# Nanobody substitutions against a DUF2442 protein

The target is a DUF2442 domain-containing protein from unclassified Candidatus Hydrogenedentes.

Target sequence: MIRIVEAKAHDDYTVSLVFEDGVQGVVDLSHLKDKGLFHAWSDKTFFLSLQLGGDGALRWGEDIEICPDALYLRVTGKTPEDLFSIPIPETTHA

Starting nanobody, numbered sequentially like the target: QVQLQESGGGLVQAGGSLRLSCAASGNIRSIDAMGWYRQAPGKEREFVAGIISALEYYADSVKGRFTISRDNAKNTVYLQMNSLKPEDTAVYYCAALNMKTKTSYWGQGTQVTVSS

Computed backbone of the complex, before any changes:
């Protein structure tokens, strides 16, 4: 699992991120604030209280966490193709 | 170990809709991500849609037509496929991933056939 090593939340619901491999960028999370537990981000002070967990995930309070690999995909513009290994069948007998 | 079971595939005319389901069972507490891949005859398996930490991801070819959703209580992910095209014809595979260990699990696939 890729780890986030630096994170900072901003007033516009974006988060600046630096990953352990040196990749960095900004992710817009504003679309999540309407969904379930993320409604708590309507309080900007709470959104800005972003913490980096010991496992390298982003946390807000006790209930909200975002997986660092999801954020890595957003920063790099990739789809999960790189994260889901697709076995290539060995065909040495066929 | 995690078992994935797809359902909902079938034959549909172009412009039609299908809804795929993927139910996860087994040691599911370790699963951070679920999604769909597809493979047409003679082509490589390609990403269709996925959910990771409530974030939805779509391949460009399906954006606006397909919608992924997850029912956490049932450990089931759904793919609503609208405005289907013949080029959407493929075997659709459910996938689940433990993002911490990079361990992936795959279903057996469900056939979707879109006739013109």
């Amino acid at each position: 699992m890729i780890r986030i090593v630096e994170a900072k939340a901003h007033d516009d619901y974006t988060v600046s991120l630096v990953f352990e491999d040196g990749v960095q960028g900004v992710v817009d999370l504003s679309h999540l604030k309407d969904k379930g537990l993320f409604h708590a981000w309507s309080d900007k002070t709470f959104f800005l209280s972003l913490q980096l967990g010991g496992d390298g995930a982003l946390r807000w309070g006790e209930d909200i966490e975002i997986c660092p690999d999801a954020l890595y995909l957003r920063v790099t513009g990739k789809t999960p193709e790189d994260l889901f290994s697709i076995p290539i069948p060995e065909t040495t007998h066929a | 170990q995690v078992q994935l079971q797809e359902s909902g595939g079938g034959l549909v005319q172009a412009g039609g809709s299908l809804r795929l389901s993927c139910a996860a069972s087994g040691n599911i507490r370790s699963i951070d991500a679920m999604g769909w891949y597809r493979q047409a005859p003679g082509k490589e398996r390609e990403f269709v849609a996925g959910i990771i930490s409530a974030l939805e991801y779509y391949a460009d070819s399906v954006k606006g037509r397909f919608t992924i959703s997850r029912d956490n209580a049932k450990n089931t992910v759904y793919l609503q496929m609208n405005s289907l095209k013949p080029e959407d014809t493929a075997v659709y595979y459910c996938a689940a991933l433990n993002m911490k260990t990079k361990t992936s699990y795959w279903g057996q696939g469900t056939q979707v056939t879109v006739s013109s």

Every structure and binding outcome here comes from prediction, and none has been measured.

## L55→P/A95→L

Is predicted binding diminished in the L55→P/A95→L variant? Yes, greatly, and the starting design remains the reference, our best so far. The binder's L55, in CDR2, rests against target A70, while A95 in CDR3 has no steady contact. The variant cannot be placed reliably on the target. Proline may distort the loop, but either substitution could be responsible.

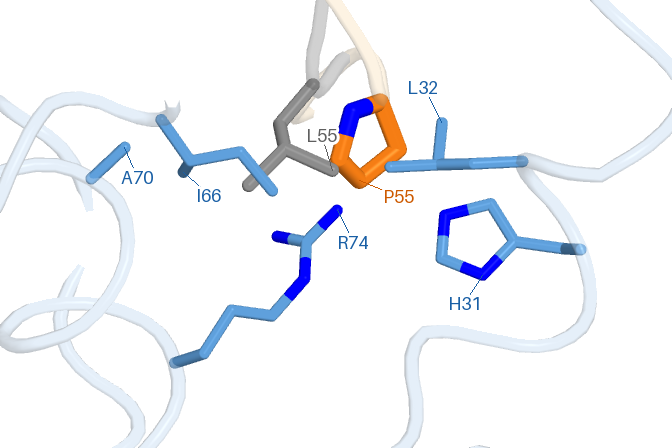
L55→P is overlaid on the reference pose near target L32, I66, A70 and R74, with the old side chain gray, the new one orange and the target's residues blue. These views use one predicted model apiece and draw its polar contacts as dashes; the text follows the consensus of the predictions, so the two can differ.

## L97→S

Tell me whether the L97→S variant gains or loses predicted affinity. It gains, and becomes the reference. Leucine at this CDR3 position only grazes target L83 and F84, whereas serine sits against F84. The smaller side chain probably lets the loop settle closer.

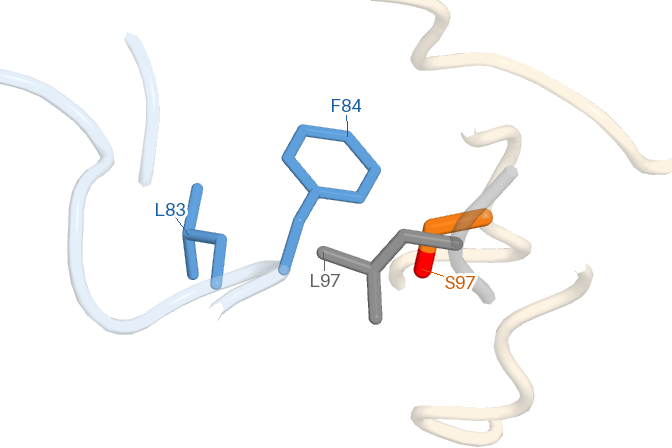
L97→S is shown with target L83 and F84.

## Y58→W/S97→H

Is modelled binding worse or better with Y58→W/S97→H? Neither; it is about the same, so the reference stands. Tryptophan in CDR2 brushes target T79 as tyrosine did, and histidine keeps serine's contact with target F84. The added bulk finds no new partner.

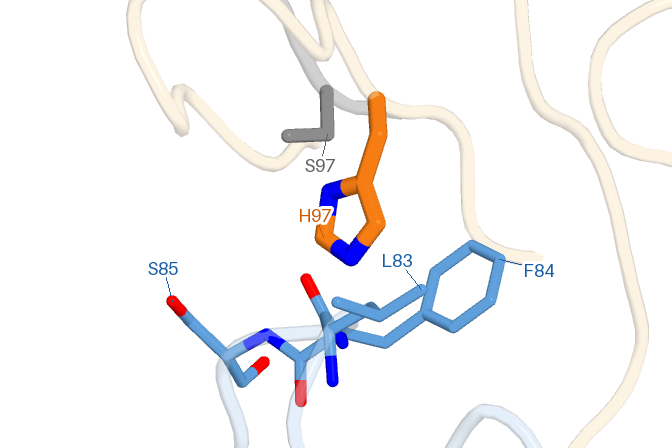
S97→H is shown with target L83, F84 and S85.

## Y57→Q/K102→M

Does Y57→Q/K102→M weaken or strengthen predicted binding? It weakens it sharply, leaving no dependable pose, and is dropped. Y57 in CDR2 lies against target A70, L73, R74 and P80 and hydrogen-bonds to the A70 backbone. K102 in CDR3 touches target M1 and forms a salt bridge with target D69. Losing the ring, the charge or both could explain the result.

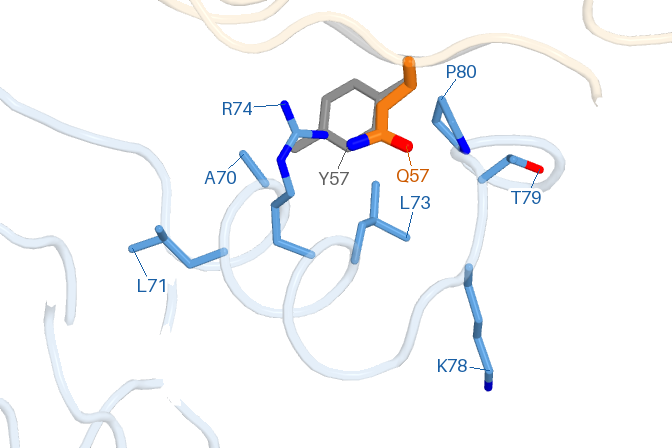
Y57→Q is overlaid on the reference pose near target A70, L73, R74 and P80.

## A33→L

Is computed binding diminished in the A33→L variant? Yes, and alanine stays. This CDR1 residue trades target F84 for P80 as the pose shifts. The binder gains contacts from R45 to target I88 and from M99 to F84, but loses those from Y37 to F84 and M99 to C67, along with K100's salt bridge to target D55. Leucine seems hard to accommodate in this setting.

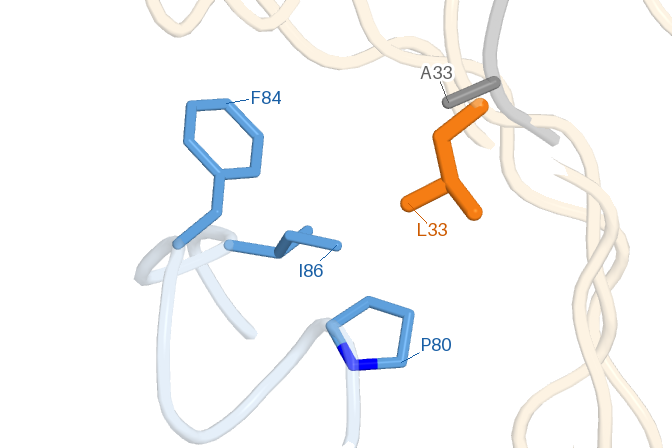
A33→L is shown with target P80, F84 and I86.

## Y57→H/T103→Y

Does the Y57→H/T103→Y variant gain or lose predicted affinity? It loses a great deal, has no credible pose, and is discarded. T103 in CDR3 has no steady contact to give up, which points tentatively to position 57. Histidine is smaller and more polar than tyrosine, and may cover target L73 and P80 poorly.

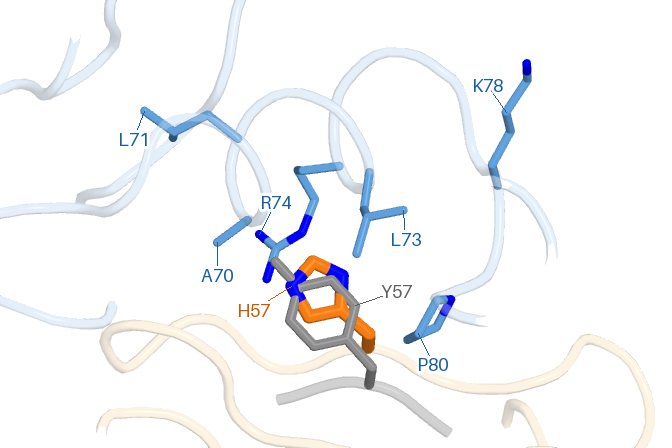
Y57→H is shown with target A70, L73, R74 and P80.

## E56→D/Y57→F

Is predicted binding worse or better with E56→D/Y57→F? Better, and both carry forward. The shorter acid in CDR2 swaps a salt bridge with target K35 for one with R74, keeping its backbone hydrogen bond to R74. Phenylalanine gives up the hydrogen bond to target A70 and the P80 contact, but still meets A70, L73 and R74. The binder's L55 loses touch with target L32 and R74. The new charge pairing may help, though we cannot separate the two substitutions.

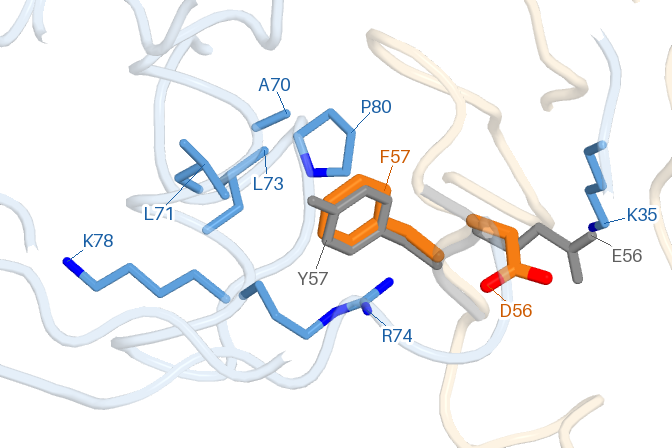
E56→D and Y57→F are shown with target K35, A70, L73 and R74.

## A33→L/I52→F/N98→D/M99→R

Does A33→L/I52→F/N98→D/M99→R weaken or strengthen modelled binding? It strengthens it greatly, giving a new reference. A33 has no steady contact in the preceding model, but leucine reaches target P80, L83 and F84. In CDR2, I52 touches target A70 and P80, whereas phenylalanine spans C67, D69, A70, L73 and L83. In CDR3, R99 exchanges methionine's contacts with target C67, D69 and F84 for a D69 salt bridge. Position 98 has no steady contact before or after.

Elsewhere, the binder's S97 gains a hydrogen bond to the target L83 backbone, L55 regains R74, F57 trades A70 for T79, and K100 loses its bridge to target D55. Fuller hydrophobic coverage and a matched charge plausibly explain the gain, but the credit belongs to the set. A33→L was unfavorable alone, so its value appears to depend on its surroundings.

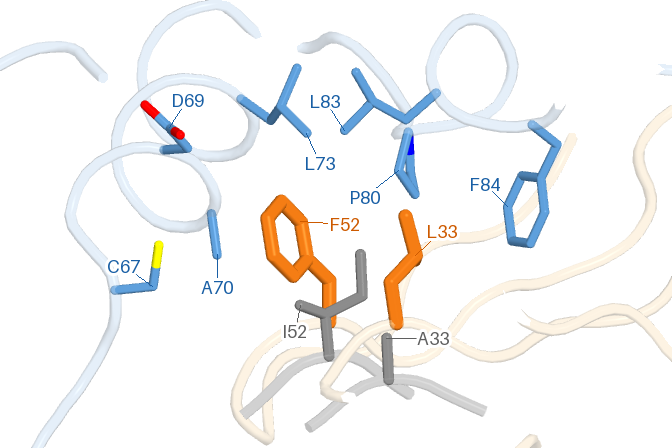
I52→F and A33→L are shown with target C67, A70, L73, P80, L83 and F84.

## L33→M/L55→Y

Is predicted binding diminished in the L33→M/L55→Y variant? Yes, severely; no trustworthy pose emerges, and both leucines stay. L33 covers target P80, L83 and F84, and L55 nestles against target A70, L71 and R74. Tyrosine may be too large for that spot, although methionine could share the blame.

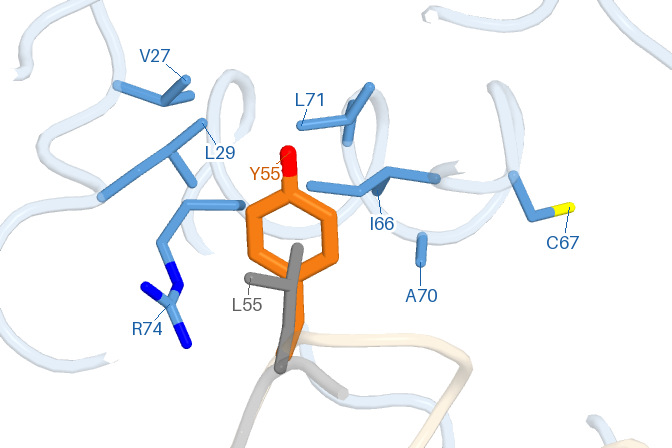
L55→Y is overlaid on the reference pose near target I66, A70, L71 and R74.

## F57→Y/R99→K

Tell me whether F57→Y/R99→K gains or loses computed affinity. It loses, so the reference holds. Tyrosine restores the hydrogen bond to the target A70 backbone and keeps L73, T79 and P80, but lets go of R74. Lysine makes no steady contact, and the binder's W106 loses target S85. The vanished salt bridge to target D69 suggests that arginine's reach and shape matter along with its charge.

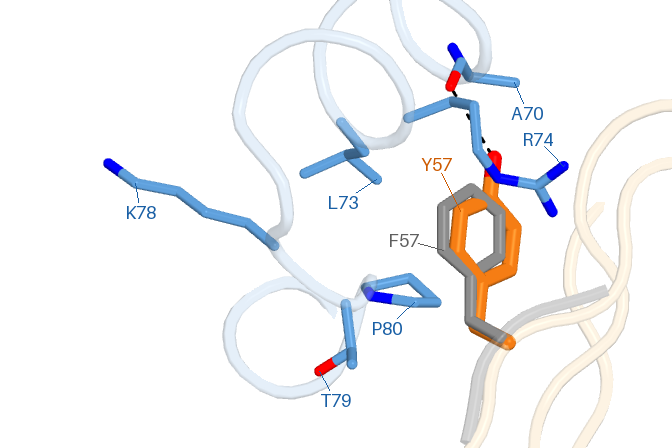
F57→Y is shown with target A70, L73, R74, T79 and P80.

## F57→S

Is predicted binding worse or better with F57→S? Far worse, with no reliable pose, and phenylalanine stays. Here position 57 changes alone. Serine is too small to cover target L73, R74, T79 and P80. Together with the glutamine and histidine variants, this suggests a need for a large, mostly nonpolar ring.

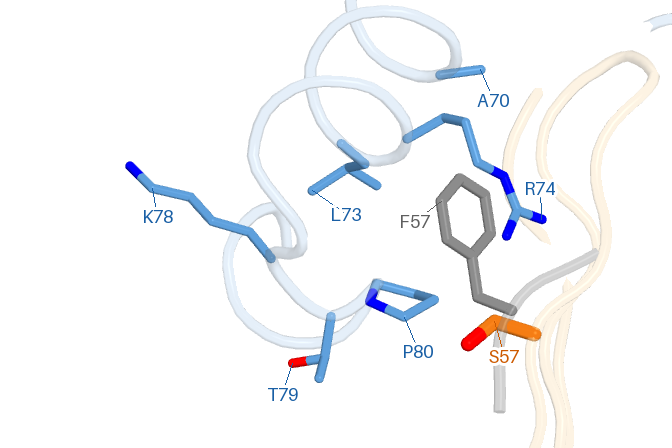
F57→S is shown with target L73, R74, T79 and P80.

## L33→M/M34→T/Y58→F/A95→L

Does L33→M/M34→T/Y58→F/A95→L weaken or strengthen expected binding? It weakens it greatly, and none is kept. M33 holds target P80 and F84 but loses L83. T34 in CDR1 drops a faint contact with F84, while F58 still just brushes target T79. Position 95 moves from target F84 to I86.

The binder's F52 and R99 pick up F84, and F57 trades T79 for A70. However, framework Y37 loses both F84 and its hydrogen bond to the target E81 backbone. Bulk at 95 may be displacing this stretch of the target.

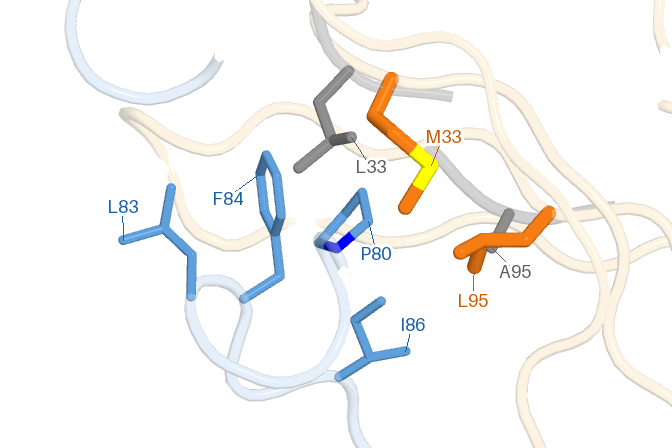
L33→M and A95→L are shown with target P80, L83, F84 and I86.

## G35→I/F57→Y

Is modelled binding diminished in the G35→I/F57→Y variant? Yes, greatly, and the reference is retained. G35 in CDR1 skims target F84, whereas isoleucine meets I86. Tyrosine again gains the target A70 hydrogen bond and loses R74. The binder's F52 and R99 gain F84, but L33 loses L83, and Y37 loses F84 and touches E81 without its hydrogen bond. The resemblance to the previous variant suggests that F84 needs the room small binder residues leave.

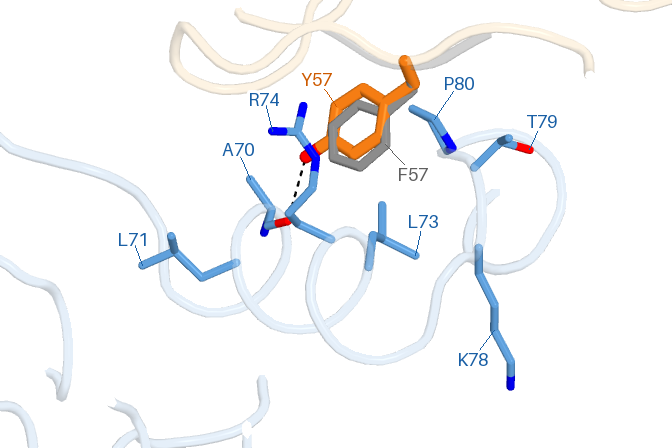
F57→Y is shown with target A70, L73, R74, T79 and P80.

## M34→F/S104→T

Does the M34→F/S104→T variant gain or lose predicted affinity? It gains, and becomes the reference. Position 34 only grazes target F84, before and after. In CDR3, threonine keeps serine's contact and hydrogen bond with the backbone of target S85 and also reaches F84, while the binder's W106 loses its close fit against S85. The extra methyl group may help, though an indirect effect of F34 is possible.

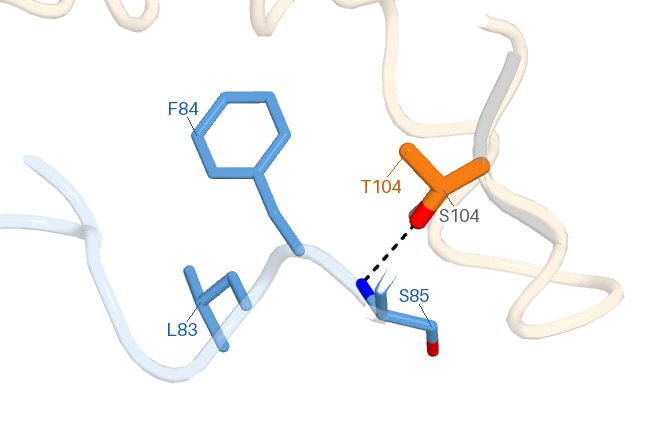
S104→T is shown with target L83, F84 and S85.

## L55→E/D56→Y/S97→I/T104→N

Is computed binding worse or better with L55→E/D56→Y/S97→I/T104→N? Much worse; the variant finds no convincing pose and is set aside. It puts a charge beside target A70 and L71, removes the acid paired with R74, and replaces the residues that hydrogen-bond to the target backbone at L83 and S85. Any of these could be costly.

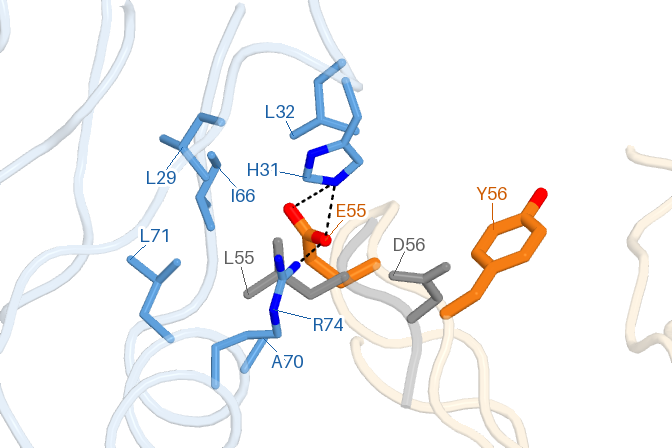
L55→E and D56→Y are overlaid on the reference pose near target L32, A70, L71 and R74.

## S97→F

Does S97→F weaken or strengthen predicted binding? It weakens it, so serine stays. Phenylalanine touches target L83 and F84 but forfeits the hydrogen bond to the L83 backbone. The binder's F47 also loses target P80, and F52 loses L83. Serine beats both leucine and phenylalanine, while histidine, alongside Y58→W, is tolerated, so polarity may count as well as size.

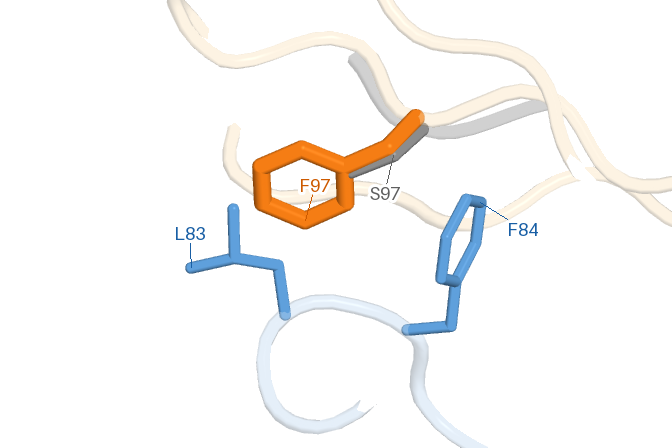
S97→F is shown with target L83 and F84.

## L55→K/Y58→H

Is predicted binding diminished in the L55→K/Y58→H variant? Yes, drastically; its placement is unreliable, and the reference stands. Y58 has only a glancing contact with target T79, making position 55 the likelier cause. Lysine would bring a positive charge against nonpolar target A70 and L71, next to the like-charged R74.

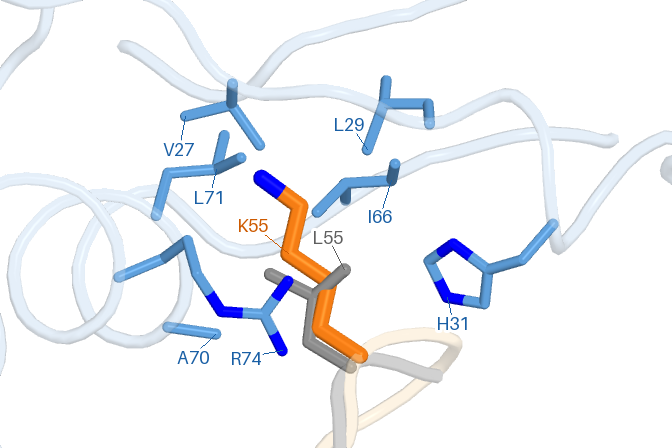
L55→K is overlaid on the reference pose near target I66, A70, L71 and R74.

## What this target wants from a binder

The best design carries A33→L/M34→F/I52→F/E56→D/Y57→F/L97→S/N98→D/M99→R/S104→T. It is predicted to bind far better than the start, with a confidently modelled interface.

Final sequence: QVQLQESGGGLVQAGGSLRLSCAASGNIRSIDLFGWYRQAPGKEREFVAGIFSALDFYADSVKGRFTISRDNAKNTVYLQMNSLKPEDTAVYYCAASDRKTKTTYWGQGTQVTVSS

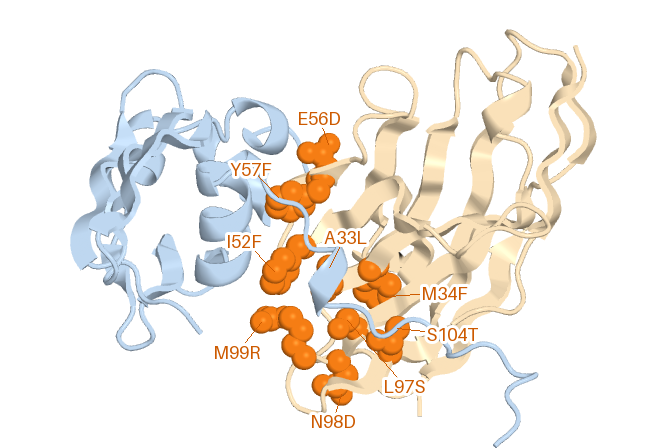
The final complex shows the target in pale blue and the binder in pale orange, with side chains that differ from the start as orange spheres.

The predictions favor hydrophobic CDR2 residues against the target's helix around A70 to R74: phenylalanines at binder positions 52 and 57, and leucine at 55. Beside them, binder S53 hydrogen-bonds to the target C67 backbone and A54 meets target L32 and F38. Salt bridges join binder D56 to target R74 and binder R99 to target D69.

Along the target's T79 to P87 stretch, framework Y37, R45, F47 and W106 provide a broad surface. Here the models favor binder L33, in the company of the substitutions that arrived with it, and small hydroxyl side chains at 97 and 104 that bond to the target backbone.

The predictions argue against a small or strongly polar residue at binder position 57 and a large hydrophobic one at 97. More tentatively, because these changes never come alone, they disfavor replacing L55, exchanging R99 for lysine, and adding bulk at 35 or 95, where target F84 appears to need room.